# How Mutations Change a Nanobody Aimed at Ribonuclease P Protein Component

Target, ribonuclease P protein component from *Porphyromonas macacae* (possibly one domain of it): MEPDKSPNTLTKAERLYLRDEIKDLFSNGKSFITYPLRVVYLLSDTPLQGVRCRIMVAVPKKRFKRAVKRNRIKRLIRESYRKNKHSWIAYLENNNKFAKVAFTMVGENLPDYKTIENAIKKTLYKIETQTLE
Starting binder, a nanobody numbered sequentially from its first residue: QVQLQESGGGLVQAGGSLRLSCTASGRTFDILAMGWFRQAPGKDREFVAAIITIIDITDNAGSVKGRFTISRDNAKNTVYLQMNSLKPEDTAVYYCAAGAPISRRGRVENGYWGQGTQVTVSS

Structure prediction before any mutation:
């Protein structure tokens, strides 16, 4: 059973949905893999209204043709980020930075929550450590 | 290990049209964007158009906006560049690129390039 979209999973302000912001991320960001995710991220000094980070989640229709599976994967990623974002947001605040992040599913198989959670934790740690260099 | 193969170039009169194709093969699971760049003799390679393949958001250079359209085939790792109202200044070698991200300044992070296809627009 696929869970319904919840208004409080991520606030609207924390979601990356504006076309120009997505273009900026994919034109100017950096990328890496924390399997089963490919991550594109952009750190900047340009403020976001009301938040430090906006995220988007994408699951390709080519690999997961059933909407039920795609929505389940999206929920796993959003829930894992929401649960594990606190130190990441504190990092952004302490360094006066703002971020846009895209989490894209590149794995072939339906993942479980622990697999996604490990990938999210590694992702956030890697962004923080790469920016300290 | 991704190979990109362009096709569809050639000679066309000003005002005419061409459609370029680029097919990606190999380990393509990690391609998030595909696009086109071009290089005229003696000039730097410049951005033409890109598509963020997972969400089908497109971006075009100002010089080709309204004349060129990038699109893709959902069933294959193929992108197309439809070039209409061609002008002599569009003459260049057109290169397909794949990666994530694709920079408007010509940088393709973790990316791949095709060998190029010549487009010549005569007056």
């Amino acid at each position: 059973m696929e869970p319904d979209k919840s208004p409080n999973t991520l606030t609207k302000a924390e979601r990356l949905y504006l076309r120009d912001e997505i273009k900026d991320l994919f034109s100017n960001g950096k990328s890496f893999i924390t399997y089963p995710l490919r991550v594109v991220y952009l750190l900047s000094d340009t403020p976001l209204q009301g938040v430090r980070c906006r995220i988007m989640v994408a699951v390709p229709k080519k690999r997961f043709k059933r909407a039920v599976k795609r929505n389940r994967i999206k929920r796993l990623i959003r829930e894992s980020y929401r649960k594990n974002k606190h130190s990441w947001i504190a990092y952004l605040e302490n360094n006066n930075k703002f971020a846009k992040v895209a989490f894209t599913m590149v794995g072939e198989n339906l993942p479980d929550y622990k697999t996604i959670e490990n990938a999210i934790k590694k992702t956030l740690y890697k962004i923080e450590t790469q920016t300290l260099e | 290990q991704v190979q990109l193969q362009e096709s569809g170039g050639g000679l066309v009169q000003a005002g005419g049209s061409l459609r370029l194709s680029c097919t990606a093969s190999g380990r393509t699971f990690d391609i998030l964007a595909m696009g086109w760049f071009r290089q005229a003799p003696g000039k730097d390679r410049e951005f033409v158009a890109a598509i963020i393949t997972i969400i089908d958001i497109t971006d075009n250079a100002g010089s080709v906006k309204g004349r060129f359209t990038i699109s893709r085939d959902n069933a294959k790792n193929t992108v197309y560049l439809q070039m209409n109202s061609l002008k002599p200044e569009d003459t260049a070698v057109y290169y397909c690129a794949a990666g994530a991200p694709i920079s408007r300044r010509g940088r393709v992070e973790n990316g791949y390039w095709g060998q190029g296809t010549q487009v010549t627009v005569s007056s």

All structures and outcomes described here are computed by modelling, and no experiment has confirmed any of them.

1. The first candidate carries Ile57Tyr/Ile102Asn. In the starting design, CDR2 residue Ile57 packs against the target's Arg19, Ile22 and Lys23, while CDR3 residue Ile102 pairs backbone to backbone with the target's Phe26. Computed binding goes down sharply, so the starting design remains the incumbent. Neither new side chain can be placed with confidence. One possible reason is that polar asparagine suits the surroundings of Phe26 less well than isoleucine, but the pair cannot show which mutation does the harm.

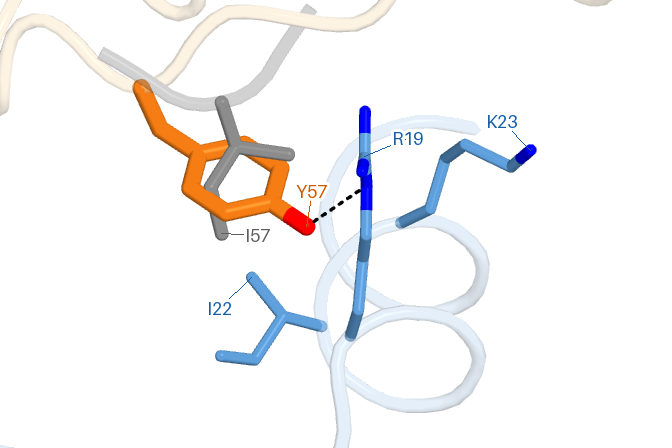
Ile57Tyr beside the target's Arg19, Ile22 and Lys23, with the old side chain in gray, the new one in orange and the target's residues in blue. These views use one predicted model apiece and draw its polar contacts as dashes; the description keeps to bonds found in a majority of the models.

2. This candidate makes Ile57Tyr alone, again replacing the isoleucine that rests on the target's Arg19, Ile22 and Lys23. The mutation is predicted to be strongly harmful by itself, and the incumbent stays. The model offers no reliable position for Tyr57, so there are no new contacts to explain the loss. Tyrosine is larger than isoleucine and carries a polar hydroxyl, and either feature may be poorly accommodated in this version of the binder.

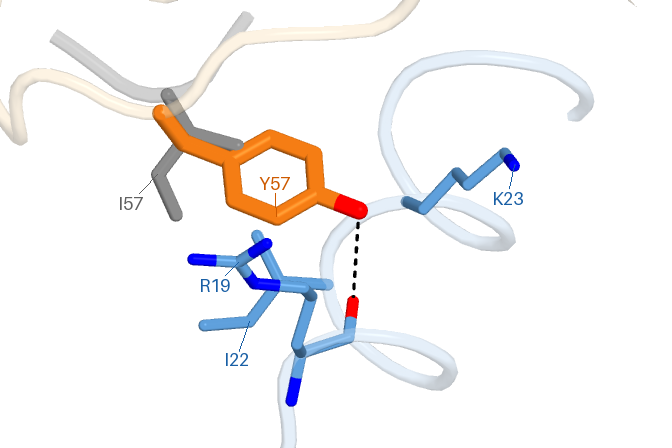
Ile57Tyr, changed alone, with the target's Arg19, Ile22 and Lys23.

3. Next comes Ile52Val/Pro101Gln. Ile52, in CDR2, packs on the target's Phe26; Pro101, in CDR3, covers Phe26, Ser27 and Gly29. The candidate is predicted to bind more weakly, and the incumbent is kept. Neither replacement settles into a dependable modelled position. Glutamine probably brings an unhelpful polar group to the aromatic Phe26, though the shorter valine could also contribute.

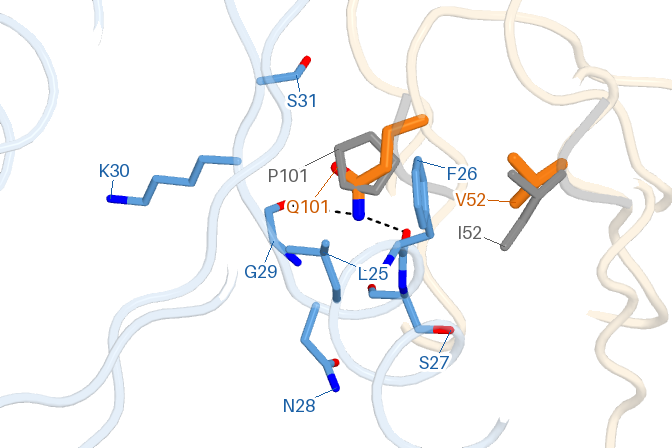
Pro101Gln and Ile52Val near the target's Phe26, Ser27 and Gly29.

4. Asp30Asn/Ala100Leu alters CDR1 and CDR3 together. Asp30 forms a salt bridge with the target's Arg38, and Ala100 uses its backbone to hydrogen-bond to Ser31. The modelled interaction gets weaker, leaving the incumbent in place. Asn30 makes only slight contact with Arg38. Leu100 gains packing on Phe26 and Val40, but Ala100's hydrogen bond disappears, and binder residues Leu32 and Pro101 both lose their packing on Phe26. Losing the negative charge opposite Arg38 is a likely part of the cost.

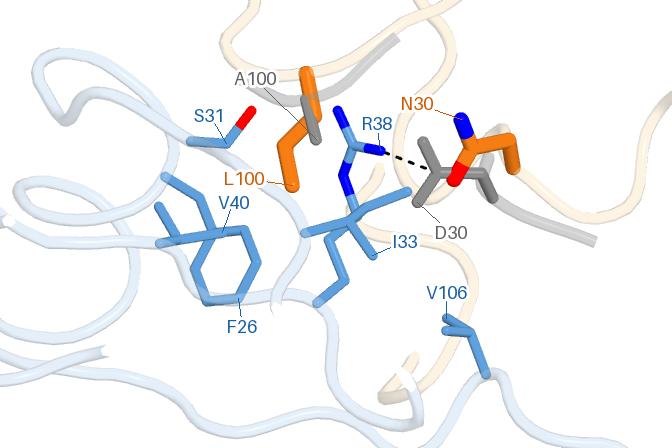
Ala100Leu and Asp30Asn around the target's Phe26, Ser31, Arg38 and Val40.

5. Phe29Leu/Ile55Val trims two hydrophobic side chains. Phe29, in CDR1, packs on the target's Arg63; Ile55, in CDR2, packs on Ile22 and Met56. The candidate is predicted to bind more tightly and becomes the new incumbent, with both mutations carried forward. Leu29 keeps Arg63 and adds Lys62, whereas Val55 touches Ile22 and Met56 only lightly. Leucine may pack well along the carbon chains of Lys62 and Arg63, but the two effects are not separated.

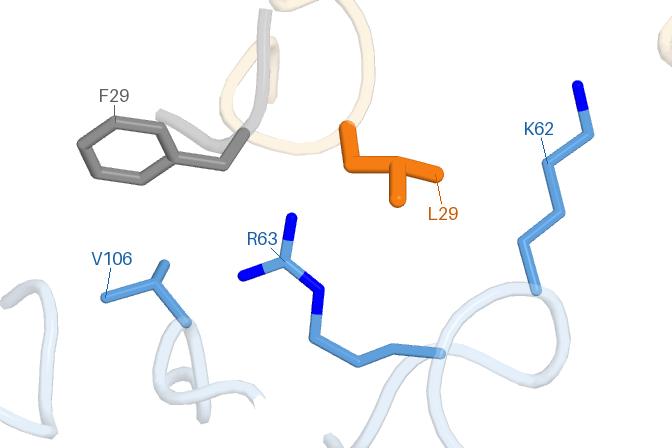
Phe29Leu beside the target's Lys62 and Arg63.

6. Asp30Asn/Pro101Trp is built on that incumbent, where Asp30 has only slight contact with the target's Arg38 and Val106, and Pro101 packs on Phe26, Ser27, Gly29 and Lys30. Computed binding falls a long way, and the incumbent stands. Asn30 now hydrogen-bonds to Arg63, and Trp101 packs on Phe26 and Val40. Elsewhere, Asp59 gains a hydrogen bond to Ser27 and Glu109 a salt bridge with Arg38, yet Leu32 loses Phe26 and Arg38, and Ile52 loses Ile22. The bulk of tryptophan may be what disturbs these neighbours.

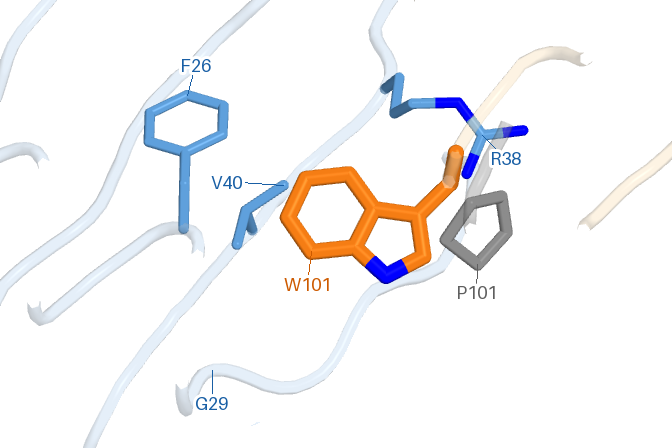
Pro101Trp near the target's Phe26, Gly29, Arg38 and Val40, with the old binder laid onto the new pose.

7. Here the mutations are Ile52Ser/Asn110Ser. Ile52 packs on the target's Ile22, Lys23 and Phe26, while the side chain of Asn110, in CDR3, hydrogen-bonds to the backbone of Ser31. Together they are predicted to be very harmful, so the incumbent is unchanged. The new serines have no trustworthy modelled contacts. Small, polar serine probably cannot replace isoleucine's hydrophobic surface against Ile22 and Phe26.

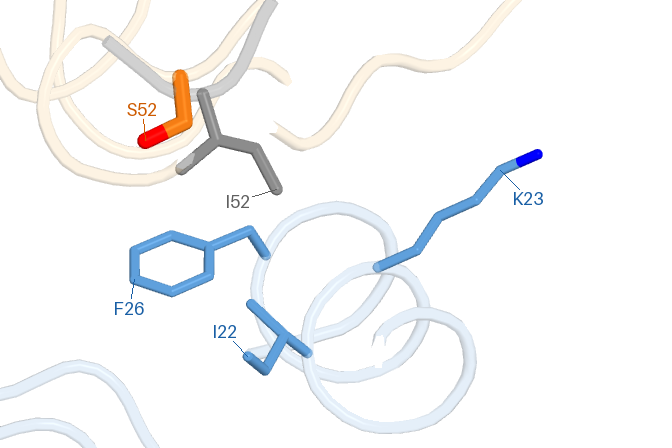
Ile52Ser with the target's Ile22, Lys23 and Phe26.

8. Glu109Asp is a single mutation in CDR3. Glu109 only grazes the target's Gly29 in the incumbent. The change is predicted to be harmless, with computed binding about level, and the incumbent is retained. Asp109 touches Gly29 just as lightly. The negative charge is preserved and the side chain is merely shorter, so there is probably little here to gain or lose.

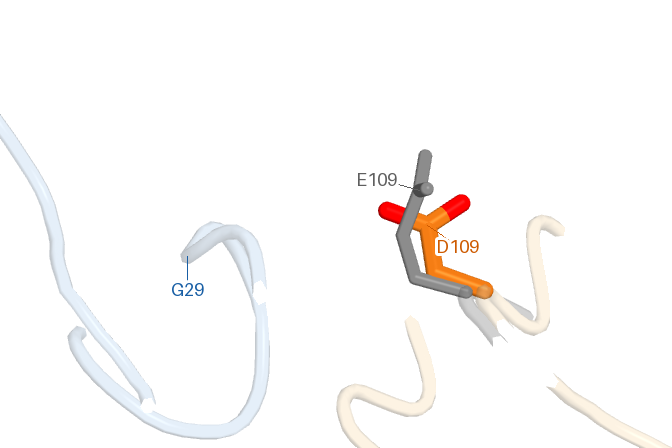
Glu109Asp next to the target's Gly29.

9. Ala100Val/Pro101Gly changes two neighbours in CDR3. Ala100 contributes a backbone hydrogen bond to the target's Ser31, and Pro101 packs on Phe26, Ser27, Gly29 and Lys30. The modelled interaction is essentially unchanged, and neither mutation is carried forward. Val100 packs on Ser31 and Val40, but Gly101, with no side chain, only skims Phe26. Asp30 gains packing on Arg38, Ile102 a backbone hydrogen bond to Ser27, and Ser103 packing on Ser27; Leu29 loses Lys62. These gains and losses may roughly cancel.

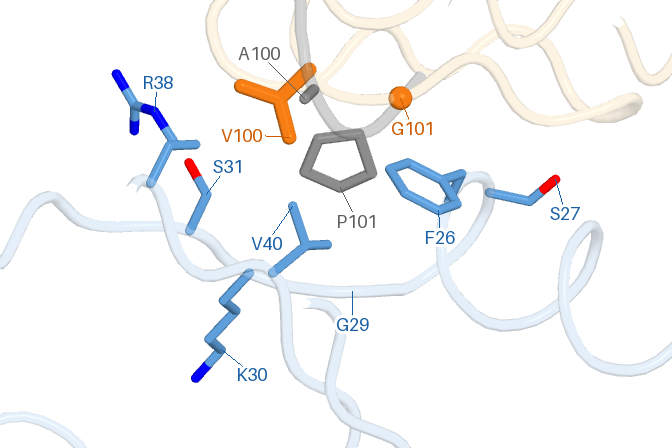
Pro101Gly and Ala100Val among the target's Phe26, Ser27, Ser31 and Val40.

10. Four mutations arrive at once: Leu29Phe/Ile57Arg/Arg105Ser/Asn110Lys. Leu29 packs on the target's Lys62 and Arg63, Ile57 on Arg19, Ile22 and Lys23; Arg105 lightly touches Asn28, and Asn110's side chain hydrogen-bonds to the backbone of Ser31. The candidate is predicted to bind far more weakly, and the incumbent holds. None of the four can be placed reliably. Arg57 would bring positive charge towards Arg19 and Lys23, a plausible source of repulsion, but the blame cannot be divided.

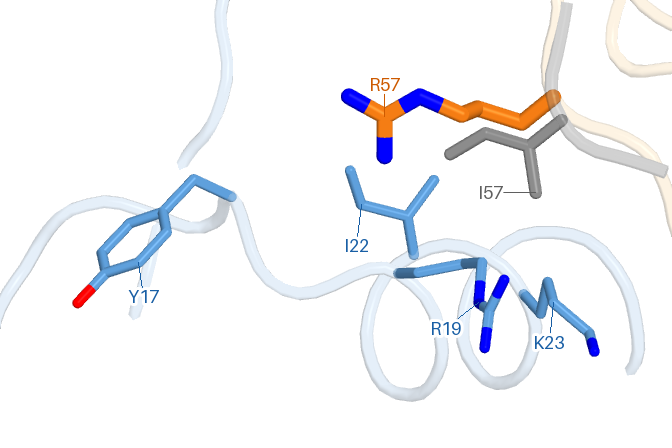
Ile57Arg beside the target's Arg19, Ile22 and Lys23.

11. Ile54Trp/Ser103His enlarges one residue in CDR2 and one in CDR3. Ile54 packs on the target's Ala58 and Pro60; Ser103 has slight contact with Ser27. Computed binding goes down, and the incumbent remains. Trp54 packs on Met56 and Ala58, giving up Pro60. His103 packs on Asn28, and its side chain hydrogen-bonds to the backbone of Gly29. Asp30 also gains a salt bridge with Arg63, and Asp59 a hydrogen bond to Ser27. The contacts do not explain why this richer set scores as weaker.

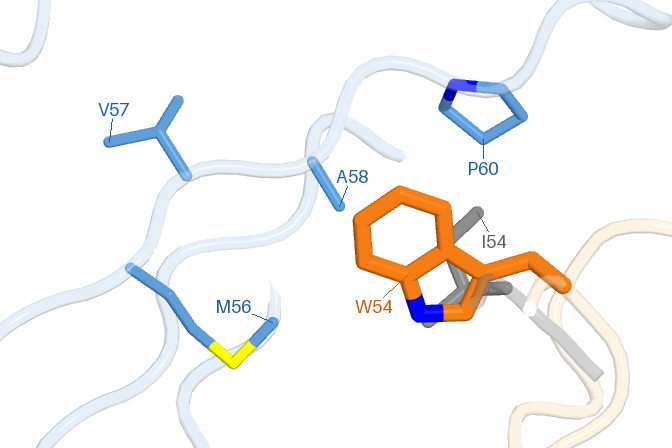
Ile54Trp with the target's Met56, Ala58 and Pro60.

12. Asp30Glu/Ile54Lys/Ile102Leu/Arg104Lys spans all three CDRs. In the incumbent, Asp30 lightly meets the target's Arg38 and Val106, Ile54 packs on Ala58 and Pro60, Ile102 pairs backbone to backbone with Phe26, and Arg104 brushes Ser27. The set is predicted to be severely harmful and is not adopted. No replacement has a dependable modelled position. Placing charged lysine against nonpolar Ala58 and Pro60 is a likely problem, though not an isolated one.

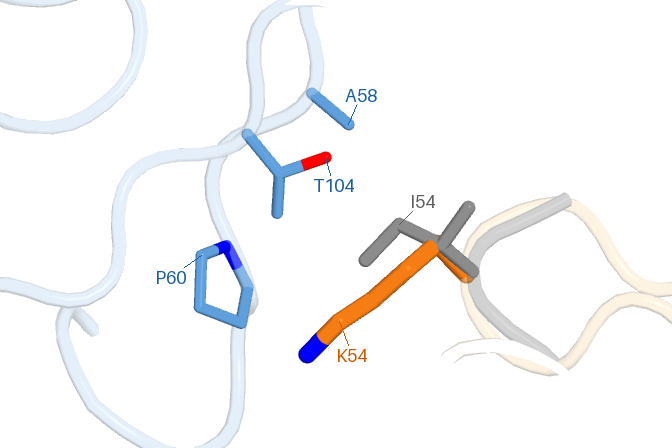
Ile54Lys near the target's Ala58, Pro60 and Thr104.

13. Pro101Ala stands alone. Pro101 packs on the target's Phe26, Ser27, Gly29 and Lys30. The mutation is predicted to be helpful, and the candidate becomes the incumbent. Ala101 itself packs only on Phe26, Leu29 loses Lys62, and Ala100 loses its backbone bond to Ser31. In exchange, Glu109 packs on Lys30 and Ser31, and its side chain hydrogen-bonds to the backbone of Ser31. The smaller alanine may give CDR3 room to bring negative Glu109 near positive Lys30.

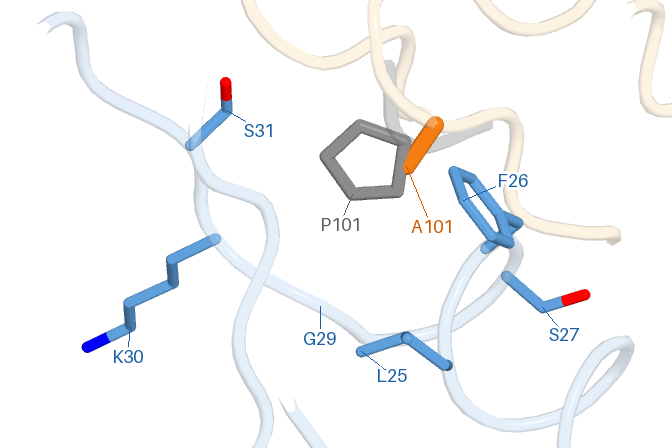
Pro101Ala around the target's Phe26, Ser27, Lys30 and Ser31.

14. This candidate combines Asp30Tyr/Ile57Tyr/Arg105Lys/Asn110Glu. Asp30 lightly touches the target's Ile33, Arg38 and Val106; Ile57 packs on Arg19, Ile22 and Lys23; Arg105 has no steady contact; Asn110 lightly touches Ser31, Phe32 and Arg38. The modelled interaction gets stronger, and all four mutations pass into the new incumbent. Tyr30 packs on Ile33, Arg38 and Val106, with a backbone hydrogen bond to Arg38. Tyr57 keeps all three of Ile57's partners, Lys105 still lacks a steady one, and Glu110 packs on Ser31 and forms a salt bridge with Arg38. Ala101 also gains Ser27. Glu110's charge, opposite to that of Arg38, probably helps, but the individual contributions remain unknown.

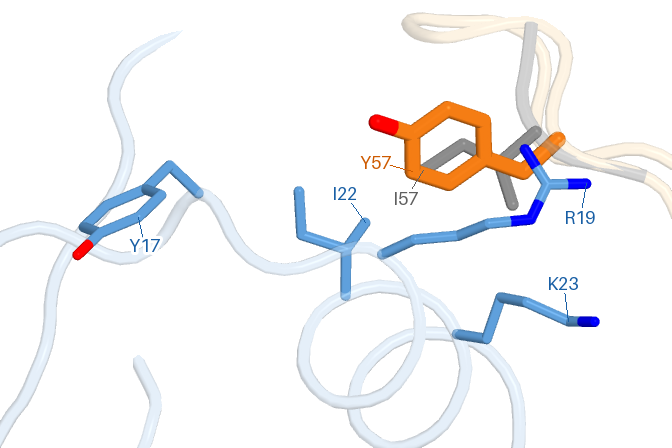
Ile57Tyr, as part of the four-mutation set, with the target's Arg19, Ile22 and Lys23.

15. Leu29Val/Ile54Tyr revisits CDR1 and CDR2. Leu29 packs on the target's Pro60 and Arg63, Ile54 on Phe26 and Ala58. Computed binding drops steeply, and the incumbent is kept. Neither new side chain has a reliable modelled position. Valine's shorter side chain may reach Pro60 and Arg63 less well, but tyrosine's larger, more polar one could be equally to blame.

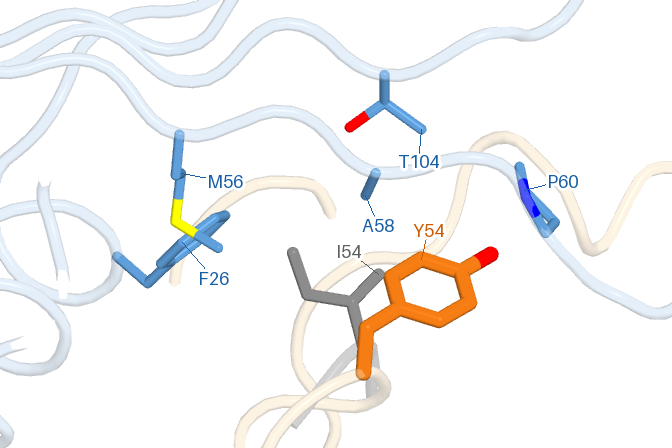
Ile54Tyr near the target's Phe26, Met56, Ala58 and Pro60.

16. Thr28Trp/Tyr57Pro/Ser103Thr/Glu110Leu follows. Thr28 has slight contact with the target's Lys62, Tyr57 packs on Arg19, Ile22 and Lys23, Ser103 pairs backbone to backbone with Ser27, and Glu110 packs on Ser31 while holding its salt bridge with Arg38. The candidate is predicted to bind much more weakly, so the incumbent survives. The new contacts cannot be modelled with confidence. Uncharged Leu110 cannot maintain the salt bridge, which is one probable cost among four changes.

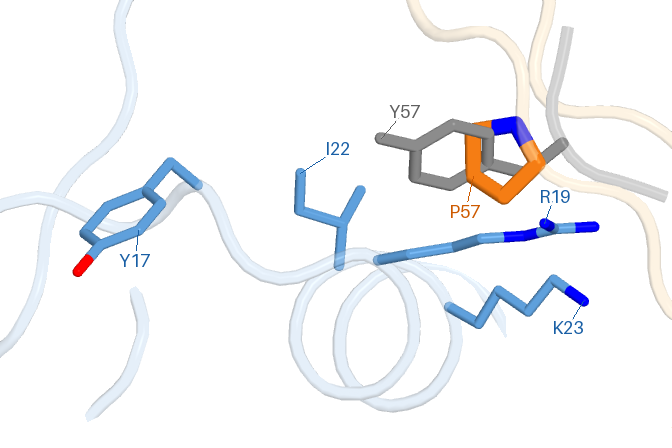
Tyr57Pro with the target's Arg19, Ile22 and Lys23.

17. Tyr30Lys/Ile52Phe/Tyr57Phe/Ile102Ser alters four contacting positions. Tyr30 packs on the target's Ile33, Arg38 and Val106 and has a backbone hydrogen bond to Arg38; Ile52 packs on Ile22, Lys23 and Phe26; Tyr57 packs on Arg19, Ile22 and Lys23; Ile102 pairs backbone to backbone with Phe26. The combination is predicted to be highly damaging, and the incumbent stays. No replacement is placed dependably. Lys30 would put positive charge near Arg38, a likely but unisolated liability.

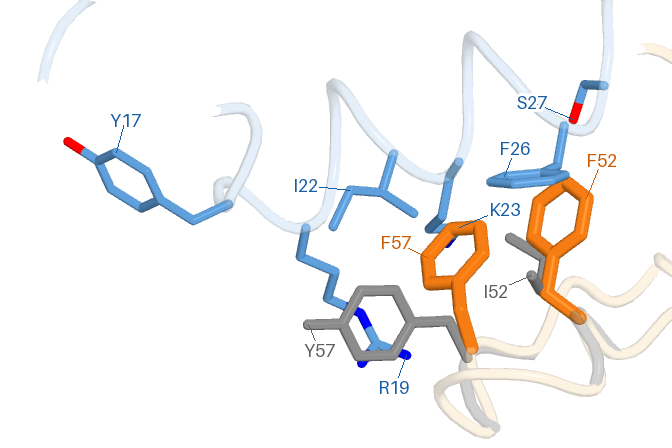
Ile52Phe and Tyr57Phe near the target's Ile22, Lys23 and Phe26, with the variant laid onto the earlier design's pose.

The best design overall is candidate 14, which unites Phe29Leu, Asp30Tyr, Ile55Val, Ile57Tyr, Pro101Ala, Arg105Lys and Asn110Glu. It is predicted to bind far more tightly than the starting design.

Final binder: QVQLQESGGGLVQAGGSLRLSCTASGRTLYILAMGWFRQAPGKDREFVAAIITIVDYTDNAGSVKGRFTISRDNAKNTVYLQMNSLKPEDTAVYYCAAGAAISRKGRVEEGYWGQGTQVTVSS

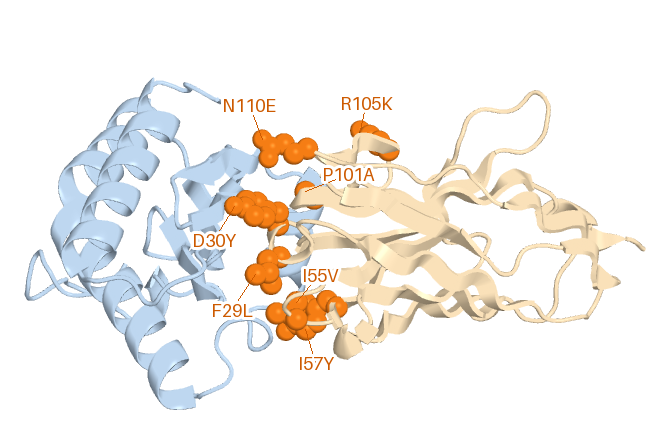
The whole final complex, with the target in pale blue, the binder in pale orange and the side chains that differ from the start as orange spheres.

## What this target wants from a binder

The predictions favor a hydrophobic centre. Binder residues Leu32, Ile52 and Ile54 pack around the target's Phe26, with Ile52 also reaching Ile22 and Ile54 reaching Ala58. Isoleucine is the safest choice at 52 and 54: every candidate that replaces either one scores worse, although always alongside other mutations. Ile102 also deserves to be kept, with the same doubt. Its backbone pairs with Phe26, and backbone pairing between Ser103 and Ser27 extends this edge.

Around the centre, the target is rich in positive charge. Glutamate at 110 is favored opposite Arg38, and Glu109 sits well by Lys30 and Ser31. Added positive charge at 30, 57 or 110 appears only in candidates with large predicted losses. At 30, tyrosine belongs to the best set, while asparagine, glutamate and lysine appear only in weaker ones. Leu29 suits the patch formed by Pro60 and Arg63; phenylalanine and valine there both accompany losses.

Position 101 favors a small residue. Alanine helps on its own, glycine is part of a neutral pair, and glutamine and tryptophan occur in weaker candidates. Position 57 depends on context: tyrosine is harmful alone in the starting design, yet belongs to the best set later. That is a reason to retest a mutation after its surroundings change, and to test combined mutations singly before crediting any one of them.